The starting design was a nanobody aimed at DNA G/T mismatch repair endonuclease. The structures here are models, so read every effect on binding as a prediction, not a measurement.

Target: MTDVFTPEKRSWVMSRIRSKGTGIDIKMKEILTHTGIKFEMYPQIPGNPDFASRRLGITVFCDGDFWHGYDYRRGKIPKKQFWRNKIECNMERDLYVSGMLRSNGWSVLRFWEHDIDGNPDKCSGKIQRKIRERSARRGSKQSGRGSGRRAARHDSR

Starting nanobody: ELQLVESGGGLVQAGGSLTVSCAASGDISGITAMGWSRQAPGKERELVAEIYSSGSTYYADTVKGRFTISRDNAKNTLYLQMNSLKPEDTAMYYCAADKEDDYDDTEHWGQGTQVTVSG

Folding the sequences together gives this model.
């Protein structure tokens, strides 16, 4: 009576329920790949960011417009209280997670689904700036890498 | 509501020096980076220098050793000291600011100040 494909199909369904492997996550992976910086997808980091660079201390979240409150704040509110509570809980959790990660030394970048889909260059520009900022911090501490920046003196800041 | 106003551009001889300034006003809270970009006629806008809230700086290779970016936090003013100027430094110089923002981080830009290097 056991369906041969049941465990495999159940695993696939569970991955979609967690919203991992969504279209916006794949698109963000493409954006991050073009930076030339290695980002780990779905890292084991508190708060469950979708991507991180441990070397640069950057976390990235791809937030769905519906479940993370973009639509909700603009009046697109589900009729059932259960779904309203879920959205509000996500919004509160997002705020807490961003604060916690920042207090632990991470940069936190969050992107709305509609921006990832419709404004990828905007997303890329924001990511590139954060990469430059974090790289500058590391370069100022490492003489071998930072010495190539002849126009900036670390002690003149 | 964040406003950026550049000043200090002008005409200068090759080999000379010039300082351009950018006054930030309005909603200045949460600025994590400020910087200068430039655009010469017929060319793409290029990043020149950035300064971060940490105090770290970035310079484009074309200006390293000649340009110095600094920020006066008491006056909320960004500076770019340009020394040993060359005709190829001729451009409109734009101030930009980035704020710490989870989602809607729109780069804010000034109107620009013209720097012209003759000779």
């Amino acid at each position: 009576m056991t369906d041969v494909f049941t465990p495999e199909k159940r695993s696939w369904v569970m991955s979609r329920i967690r919203s991992k492997g969504t279209g916006i996550d794949i698109k963000m992976k493409e954006i991050l790949t073009h930076t030339g910086i290695k980002f780990e997808m779905y890292p084991q980091i508190p708060g469950n960011p979708d991507f991180a660079s441990r070397r640069l201390g950057i976390t990235v979240f791809c937030d769905g417009d519906f479940w993370h409150g973009y639509d909700y704040r603009r009046g697109k509110i589900p009729k059932k209280q259960f779904w309203r509570n879920k959205i509000e809980c996500n919004m509160e959790r997002d705020l807490y997670v961003s604060g916690m990660l920042r207090s632990n030394g991470w940069s936190v970048l969050r992107f709305w689904e509609h921006d990832i889909d419709g404004n990828p260059d905007k997303c890329s520009g924001k990511i590139q700036r954060k990469i430059r900022e974090r790289s500058a911090r590391r370069g100022s501490k490492q003489s071998g890498r930072g010495s190539g920046r002849r126009a900036a003196r670390h002690d003149s800041r | 509501e964040l406003q950026l106003v550049e000043s200090g551009g002008g005409l200068v001889q090759a080999g000379g020096s010039l300082t351009v300034s950018c006054a930030a006003s309005g909603d200045i809270s949460g600025i994590t980076a400020m910087g200068w970009s430039r655009q010469a006629p017929g060319k793409e806008r290029e990043l020149v220098a950035e300064i971060y809230s940490s105090g770290s700086t970035y310079y484009a290779d074309t200006v390293k050793g000649r340009f110095t970016i600094s920020r006066d936090n008491a006056k909320n003013t960004l500076y770019l000291q340009m020394n040993s100027l060359k005709p190829e430094d001729t451009a409109m110089y734009y101030c930009a600011a980035d704020k710490e923002d989870d989602y809607d981080d729109t780069e804010h830009w000034g109107q620009g100040t013209q720097v012209t290097v003759s000779g």

Residues are numbered sequentially along each chain, not by an antibody scheme. The nanobody's CDR2 and part of CDR3 lay along a target helix bearing Lys126, Arg129, Arg132, Glu133 and Ala136. Also in CDR3, Asp102 reached the target's Arg102, while Tyr103 rested against the strand running from Arg110 to Trp112.

## Round 1: Glu107Asp

Glu107Asp, in CDR3, was predicted to leave binding about the same and was not kept. The glutamate had formed a salt bridge with the target's Arg129. The shorter aspartate only grazed that arginine as the pose shifted, suggesting that this bridge was dispensable.

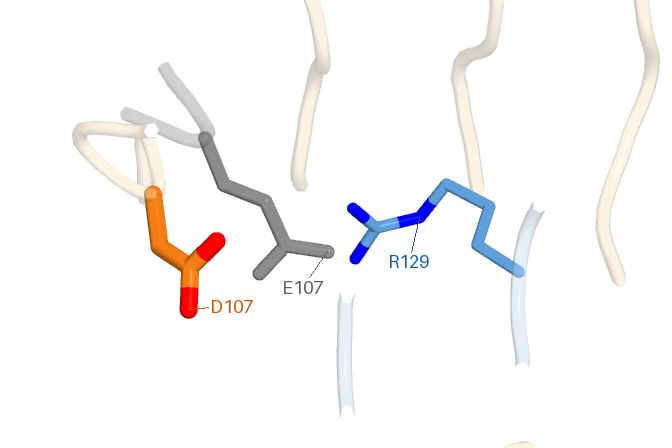
Glu107Asp beside target Arg129, with the old side chain gray, the new one orange and target residues blue. Only one of the repeated predictions is pictured each time, with dashes for its possible hydrogen bonds; the text goes by what most predictions agree on, which may be fewer bonds.

## Round 2: Ser54Asp + Asp102Leu

Ser54Asp + Asp102Leu was predicted to diminish binding. Ser54 in CDR2 had only brushed the target's Arg137, but Asp102 had made a hydrogen bond to Ser98 and a salt bridge to Arg102. A leucine side chain can make neither. That may explain why the variant had no reliable pose, though either substitution could be responsible.

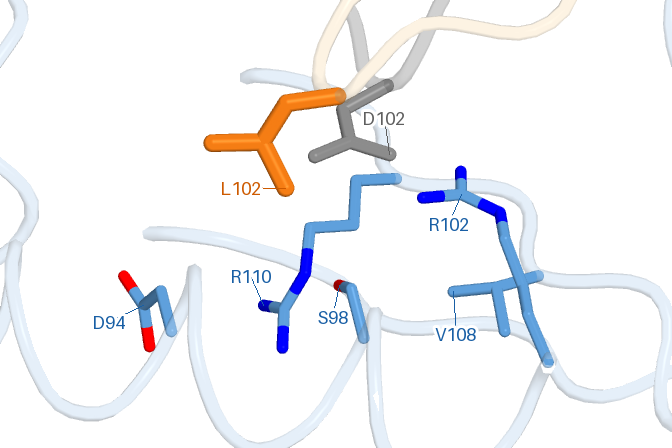
Asp102Leu among target Asp94, Ser98, Arg102, Val108 and Arg110.

## Round 3: Ser54Trp + Asp102Tyr

With Ser54Trp + Asp102Tyr, the nanobody was expected to be a weaker binder. Both positions gained bulky rings, and no clear binding arrangement emerged. Losing the negative charge opposite the target's Arg102 was again a plausible cause, but it could not be separated from the added bulk.

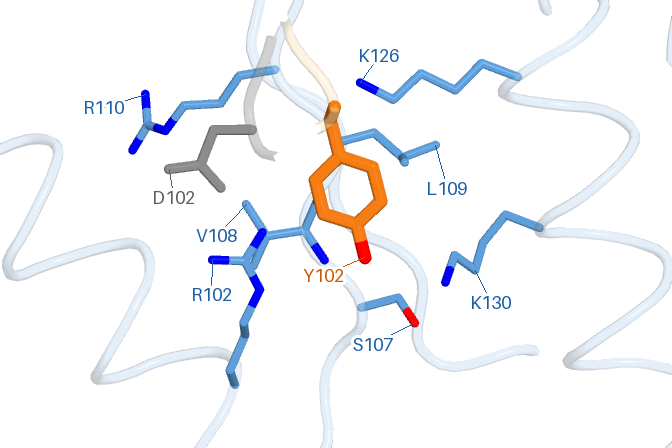
Asp102Tyr laid onto the earlier pose, near target Arg102, Arg110 and Lys126.

## Round 4: Tyr52Leu

Tyr52Leu was predicted to be harmful. This CDR2 tyrosine had lain against Glu133 on the target helix, and the leucine variant could not be placed with confidence. A shorter, branched side chain may cover that surface less well than a flat ring.

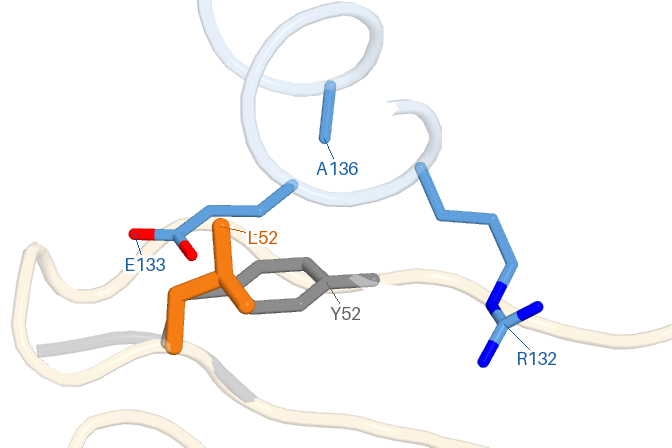
Tyr52Leu overlaid on the earlier pose, with target Arg132, Glu133 and Ala136.

## Round 5: Tyr59Ile + Tyr103Glu

The prediction for Tyr59Ile + Tyr103Glu was weaker binding. Tyr59 in CDR2 had no consistent contact, whereas Tyr103 had hydrogen-bonded to the target's Asp63 and nestled against Arg110, Phe111 and Trp112. Trading that ring for an acid could be costly, but changing Tyr59 might also have disturbed the nanobody itself. The uncertain pose left the cause open.

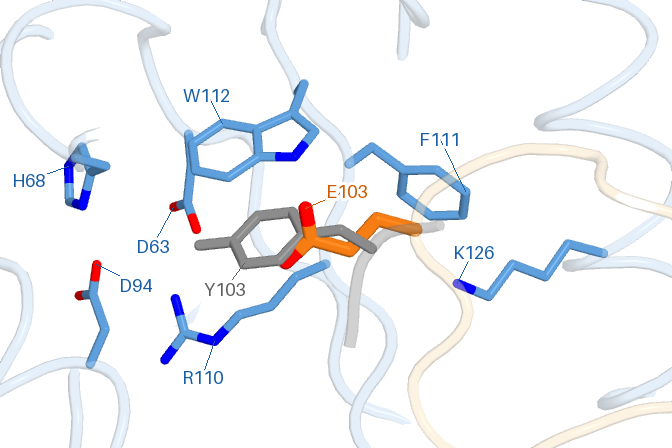
Tyr103Glu laid onto the earlier pose, near target Asp63, Arg110, Phe111 and Trp112.

## Round 6: Tyr52Leu + Glu107Ile

Tyr52Leu + Glu107Ile was predicted to diminish binding. It removed both the ring against the target's Glu133 and an acid paired with Arg129, leaving no dependable pose. Since Tyr52Leu had been unfavorable alone, this said little about isoleucine at 107.

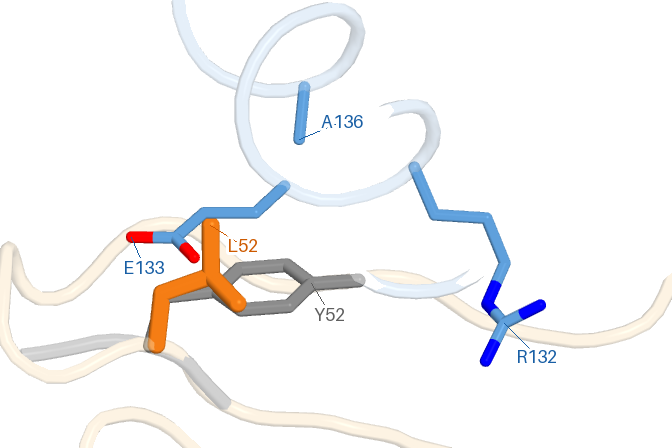
Tyr52Leu superimposed on the earlier pose, beside target Arg132, Glu133 and Ala136.

## Round 7: Ser54Gly

Ser54Gly was predicted to be harmless, but brought no gain and was set aside. The serine's glancing contact with the target's Arg137 disappeared with its side chain, so it had probably contributed little in this pose.

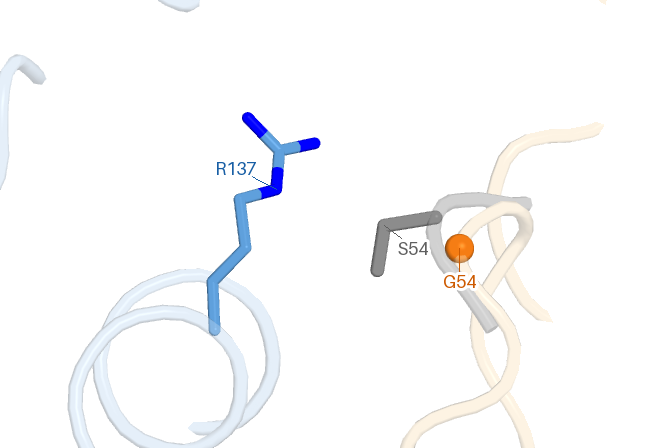
Ser54Gly near target Arg137.

## Round 8: Glu50Asp

Glu50Asp was expected to give a weaker binder. Glu50 in CDR2 had formed salt bridges with the target's Arg129 and Arg132. Aspartate kept the charge but was one carbon shorter, and the pose became uncertain, suggesting that reach mattered here.

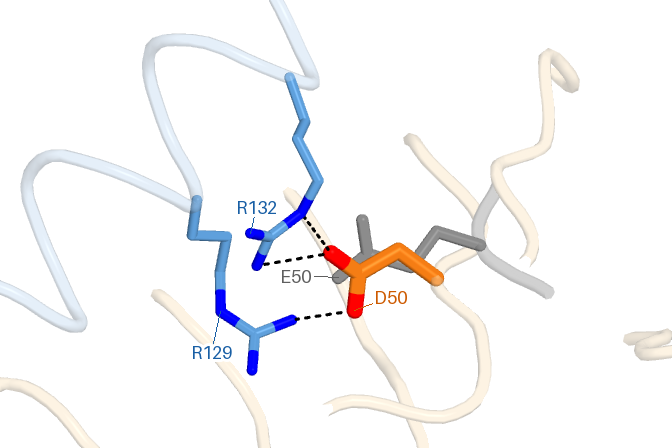
Glu50Asp with target Arg129 and Arg132.

## Round 9: Tyr52Trp

Tyr52Trp was predicted to be harmful. The side chain that had met the target's Glu133 stayed aromatic, yet the model gave no convincing placement. Tryptophan's larger double ring may fit poorly against the helix.

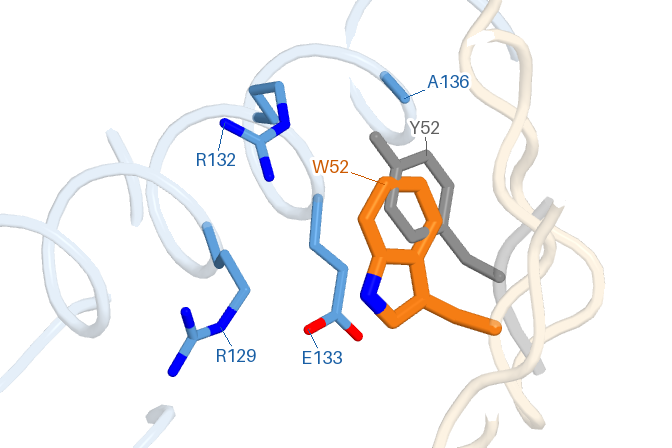
Tyr52Trp with target Arg129, Arg132, Glu133 and Ala136.

## Round 10: Glu50Thr

Binding was predicted to diminish with Glu50Thr. Short and uncharged, threonine cannot form salt bridges to the target's Arg129 and Arg132, a likely reason no firm pose appeared. The starting nanobody remained the best design so far.

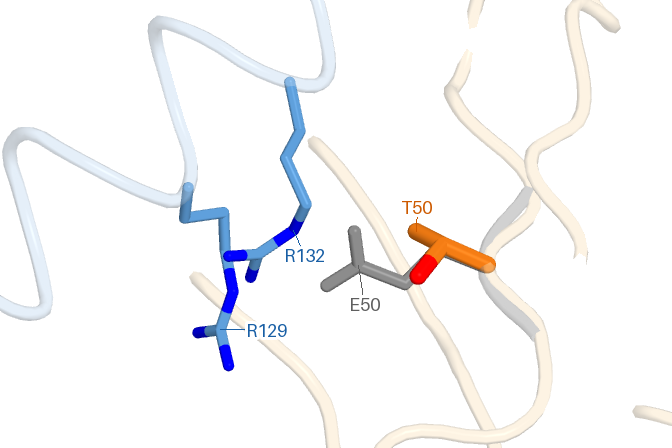
Glu50Thr laid onto the earlier pose, with target Arg129 and Arg132.

## Round 11: Asp105Ala

Asp105Ala was predicted to boost binding and gave the new best design so far. The CDR3 aspartate had leaned on the target's Lys126, whereas alanine only skimmed Asp115, Lys122 and Lys126. The pose shifted, and the nanobody's Asp102 lost a backbone hydrogen bond to target Arg110. These contacts did not explain the gain.

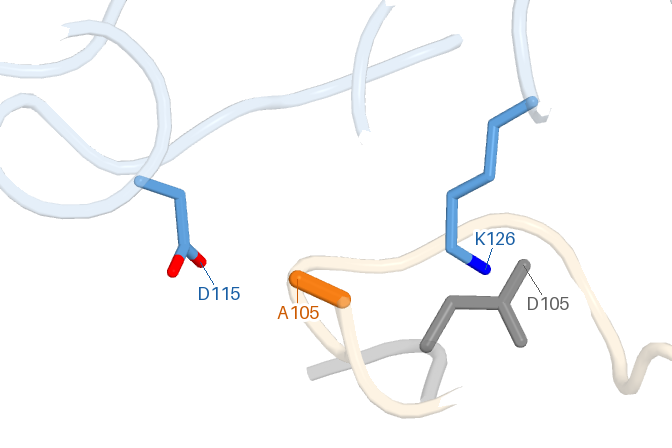
Asp105Ala near target Asp115 and Lys126, with the old binder laid onto the new pose.

## Round 12: Gly30Arg + Ala105Asp

Gly30Arg + Ala105Asp was expected to make a weaker binder, so Ala105 stayed. Gly30 in CDR1 had no lasting contact with the target, and the variant's placement was unclear. Undoing the previous substitution could account for the decline, leaving the arginine's own effect unknown.

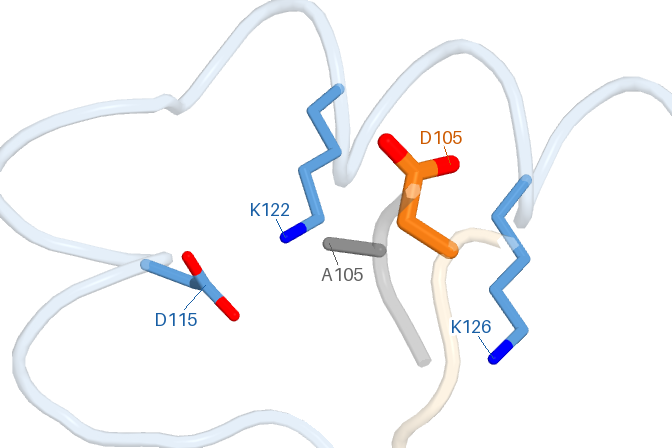
Ala105Asp with target Asp115, Lys122 and Lys126.

## Round 13: Tyr52Asp + Ser56Val

Tyr52Asp + Ser56Val was predicted to be very harmful. In the best design so far, Tyr52 covered the target's Arg132, Glu133 and Ala136, and its CDR2 neighbor Ser56 also touched Ala136. The variant had no trustworthy pose. Replacing the ring with an acid near Glu133 was a plausible cause, though valine may have contributed.

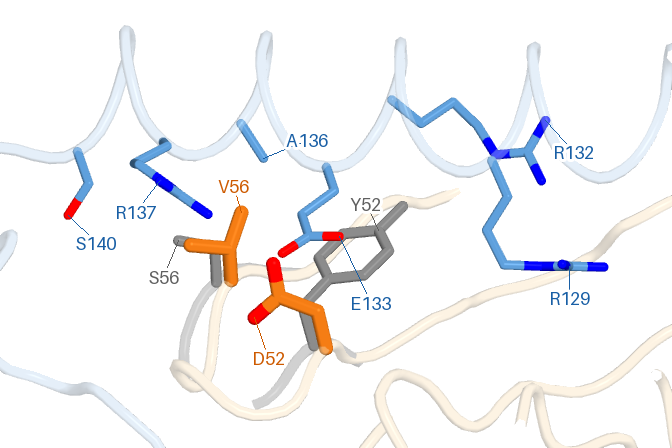
Tyr52Asp + Ser56Val overlaid on the earlier pose, near target Arg132, Glu133 and Ala136.

## Round 14: Tyr52Phe + Asp98Tyr

Tyr52Phe + Asp98Tyr was predicted to boost binding greatly, and both were carried forward with Ala105. Phenylalanine kept the ring without its hydroxyl and settled against the target's Arg129, Arg132 and Glu133. In CDR3, Tyr98 gave up the aspartate's salt bridges to target Lys126 and Arg129 but still lay against Arg129.

As the pose shifted, the nanobody's Ser54 gained a hydrogen bond to Glu133, its Glu100 pressed against Lys126 and Arg129, and its Ser56 left Ala136. Aromatic rings pack well on arginine, so giving Arg129 such partners may have outweighed the lost bridges. Neither substitution was tested alone.

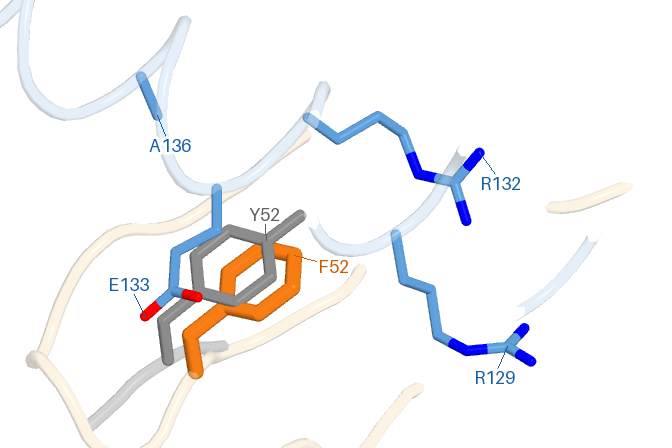
Tyr52Phe with target Arg129, Arg132, Glu133 and Ala136.

## Round 15: Phe52Trp + Tyr98Asp

With Phe52Trp + Tyr98Asp, the design was expected to be a much weaker binder. One ring beside the target's Arg129 grew, the other was removed, and no clear pose remained. This echoed the earlier tryptophan result at 52, although the two effects could not be separated.

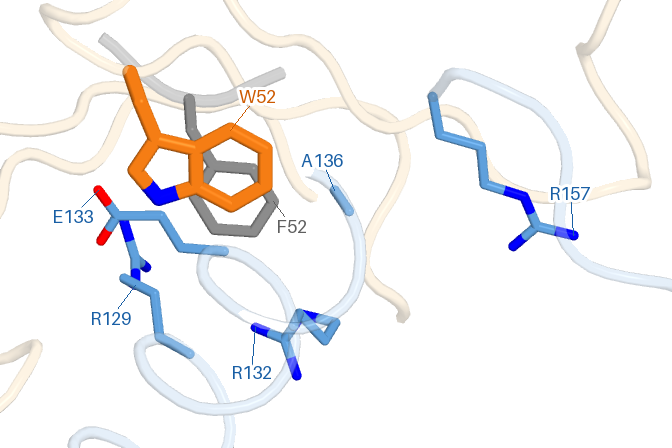
Phe52Trp near target Arg129, Arg132, Glu133 and Ala136.

## Round 16: Glu100Gly + Tyr103Glu

Glu100Gly + Tyr103Glu, both in CDR3, was predicted to be roughly neutral and was not adopted. Glycine lost the contacts with target Lys126 and Arg129. Glu103 occupied the tyrosine's patch and made a backbone hydrogen bond to target Arg110, despite sitting near the like-charged Asp63.

In the shifted pose, the nanobody's Asp101 gained a backbone bond to Arg110 and a salt bridge to Lys130. Its Asp102 lost bonds to Arg102 and Arg110, and its Ser54 lost the bond to Glu133. The gains and losses may have balanced.

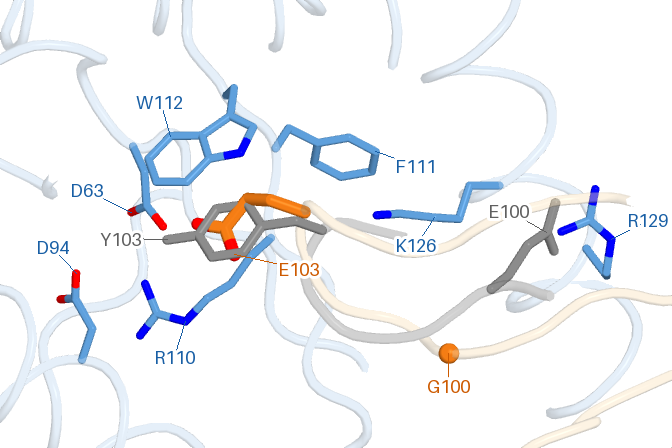
Glu100Gly + Tyr103Glu with target Asp63, Arg110, Trp112, Lys126 and Arg129.

## Round 17: Glu100Asp + Ala105Asp

Glu100Asp + Ala105Asp was predicted to be helpful, and both were kept. The shorter Asp100 retained the salt bridge to target Arg129 and gained a backbone hydrogen bond to Lys126, while the neighboring Asp101 lost its own. Asp105 rested on target Lys122, close to the like-charged Asp115. Alanine had earlier been preferred at 105, so the gain may have come from Asp100 or from the changed surroundings of 105.

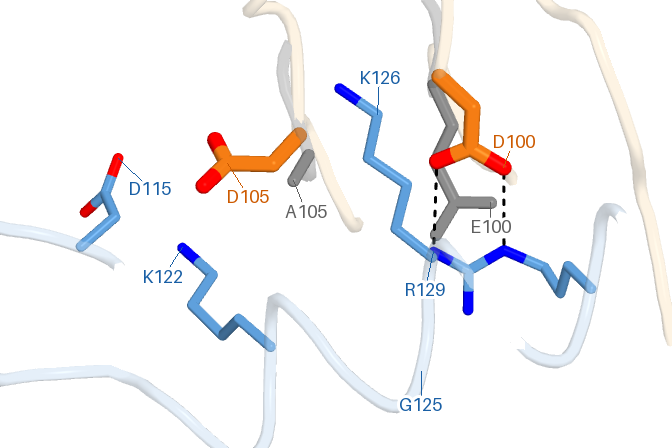
Glu100Asp + Ala105Asp with target Asp115, Lys122, Lys126 and Arg129.

## The resulting design

The best design overall came from round 17 and was expected to be a much stronger binder than the start. It carried Tyr52Phe + Asp98Tyr + Glu100Asp, with position 105 back at its original aspartate.

Final nanobody: ELQLVESGGGLVQAGGSLTVSCAASGDISGITAMGWSRQAPGKERELVAEIFSSGSTYYADTVKGRFTISRDNAKNTLYLQMNSLKPEDTAMYYCAAYKDDDYDDTEHWGQGTQVTVSG

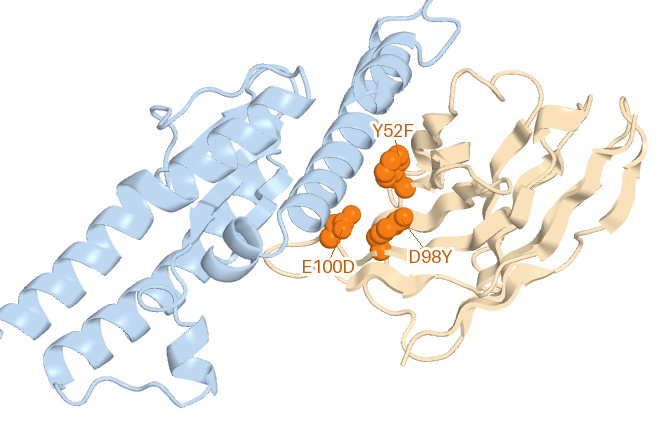
The final complex, with the target pale blue, the nanobody pale orange and side chains that differ from the start as orange spheres.

Along the target's basic helix, the predictions favor a mix of rings and acids. On the binder, that means Phe52 and Tyr98 together against Arg129, a full-length glutamate at 50 reaching Arg132, and Asp100 beside Lys126 and Arg129. The binder's Leu47 and Tyr58 also cover Arg132, though neither was varied.

Toward the target's strands, the favored design keeps Asp102 paired with target Arg102, and Tyr103 against target Asp63 and Arg110 through Trp112. Both were changed only alongside other substitutions, and glutamate at 103 was tolerated in one setting. Binder positions 54 and 107 accepted smaller residues in the starting design, while the best choice at 105 remained unsettled.

The predictions argue against shorter side chains at 50, against leucine or tryptophan at 52 and, less certainly, against aspartate at 52 or a bulky uncharged residue at 102. They also caution against judging a design by its salt bridges alone, since the largest predicted gain came in a round that gave some up.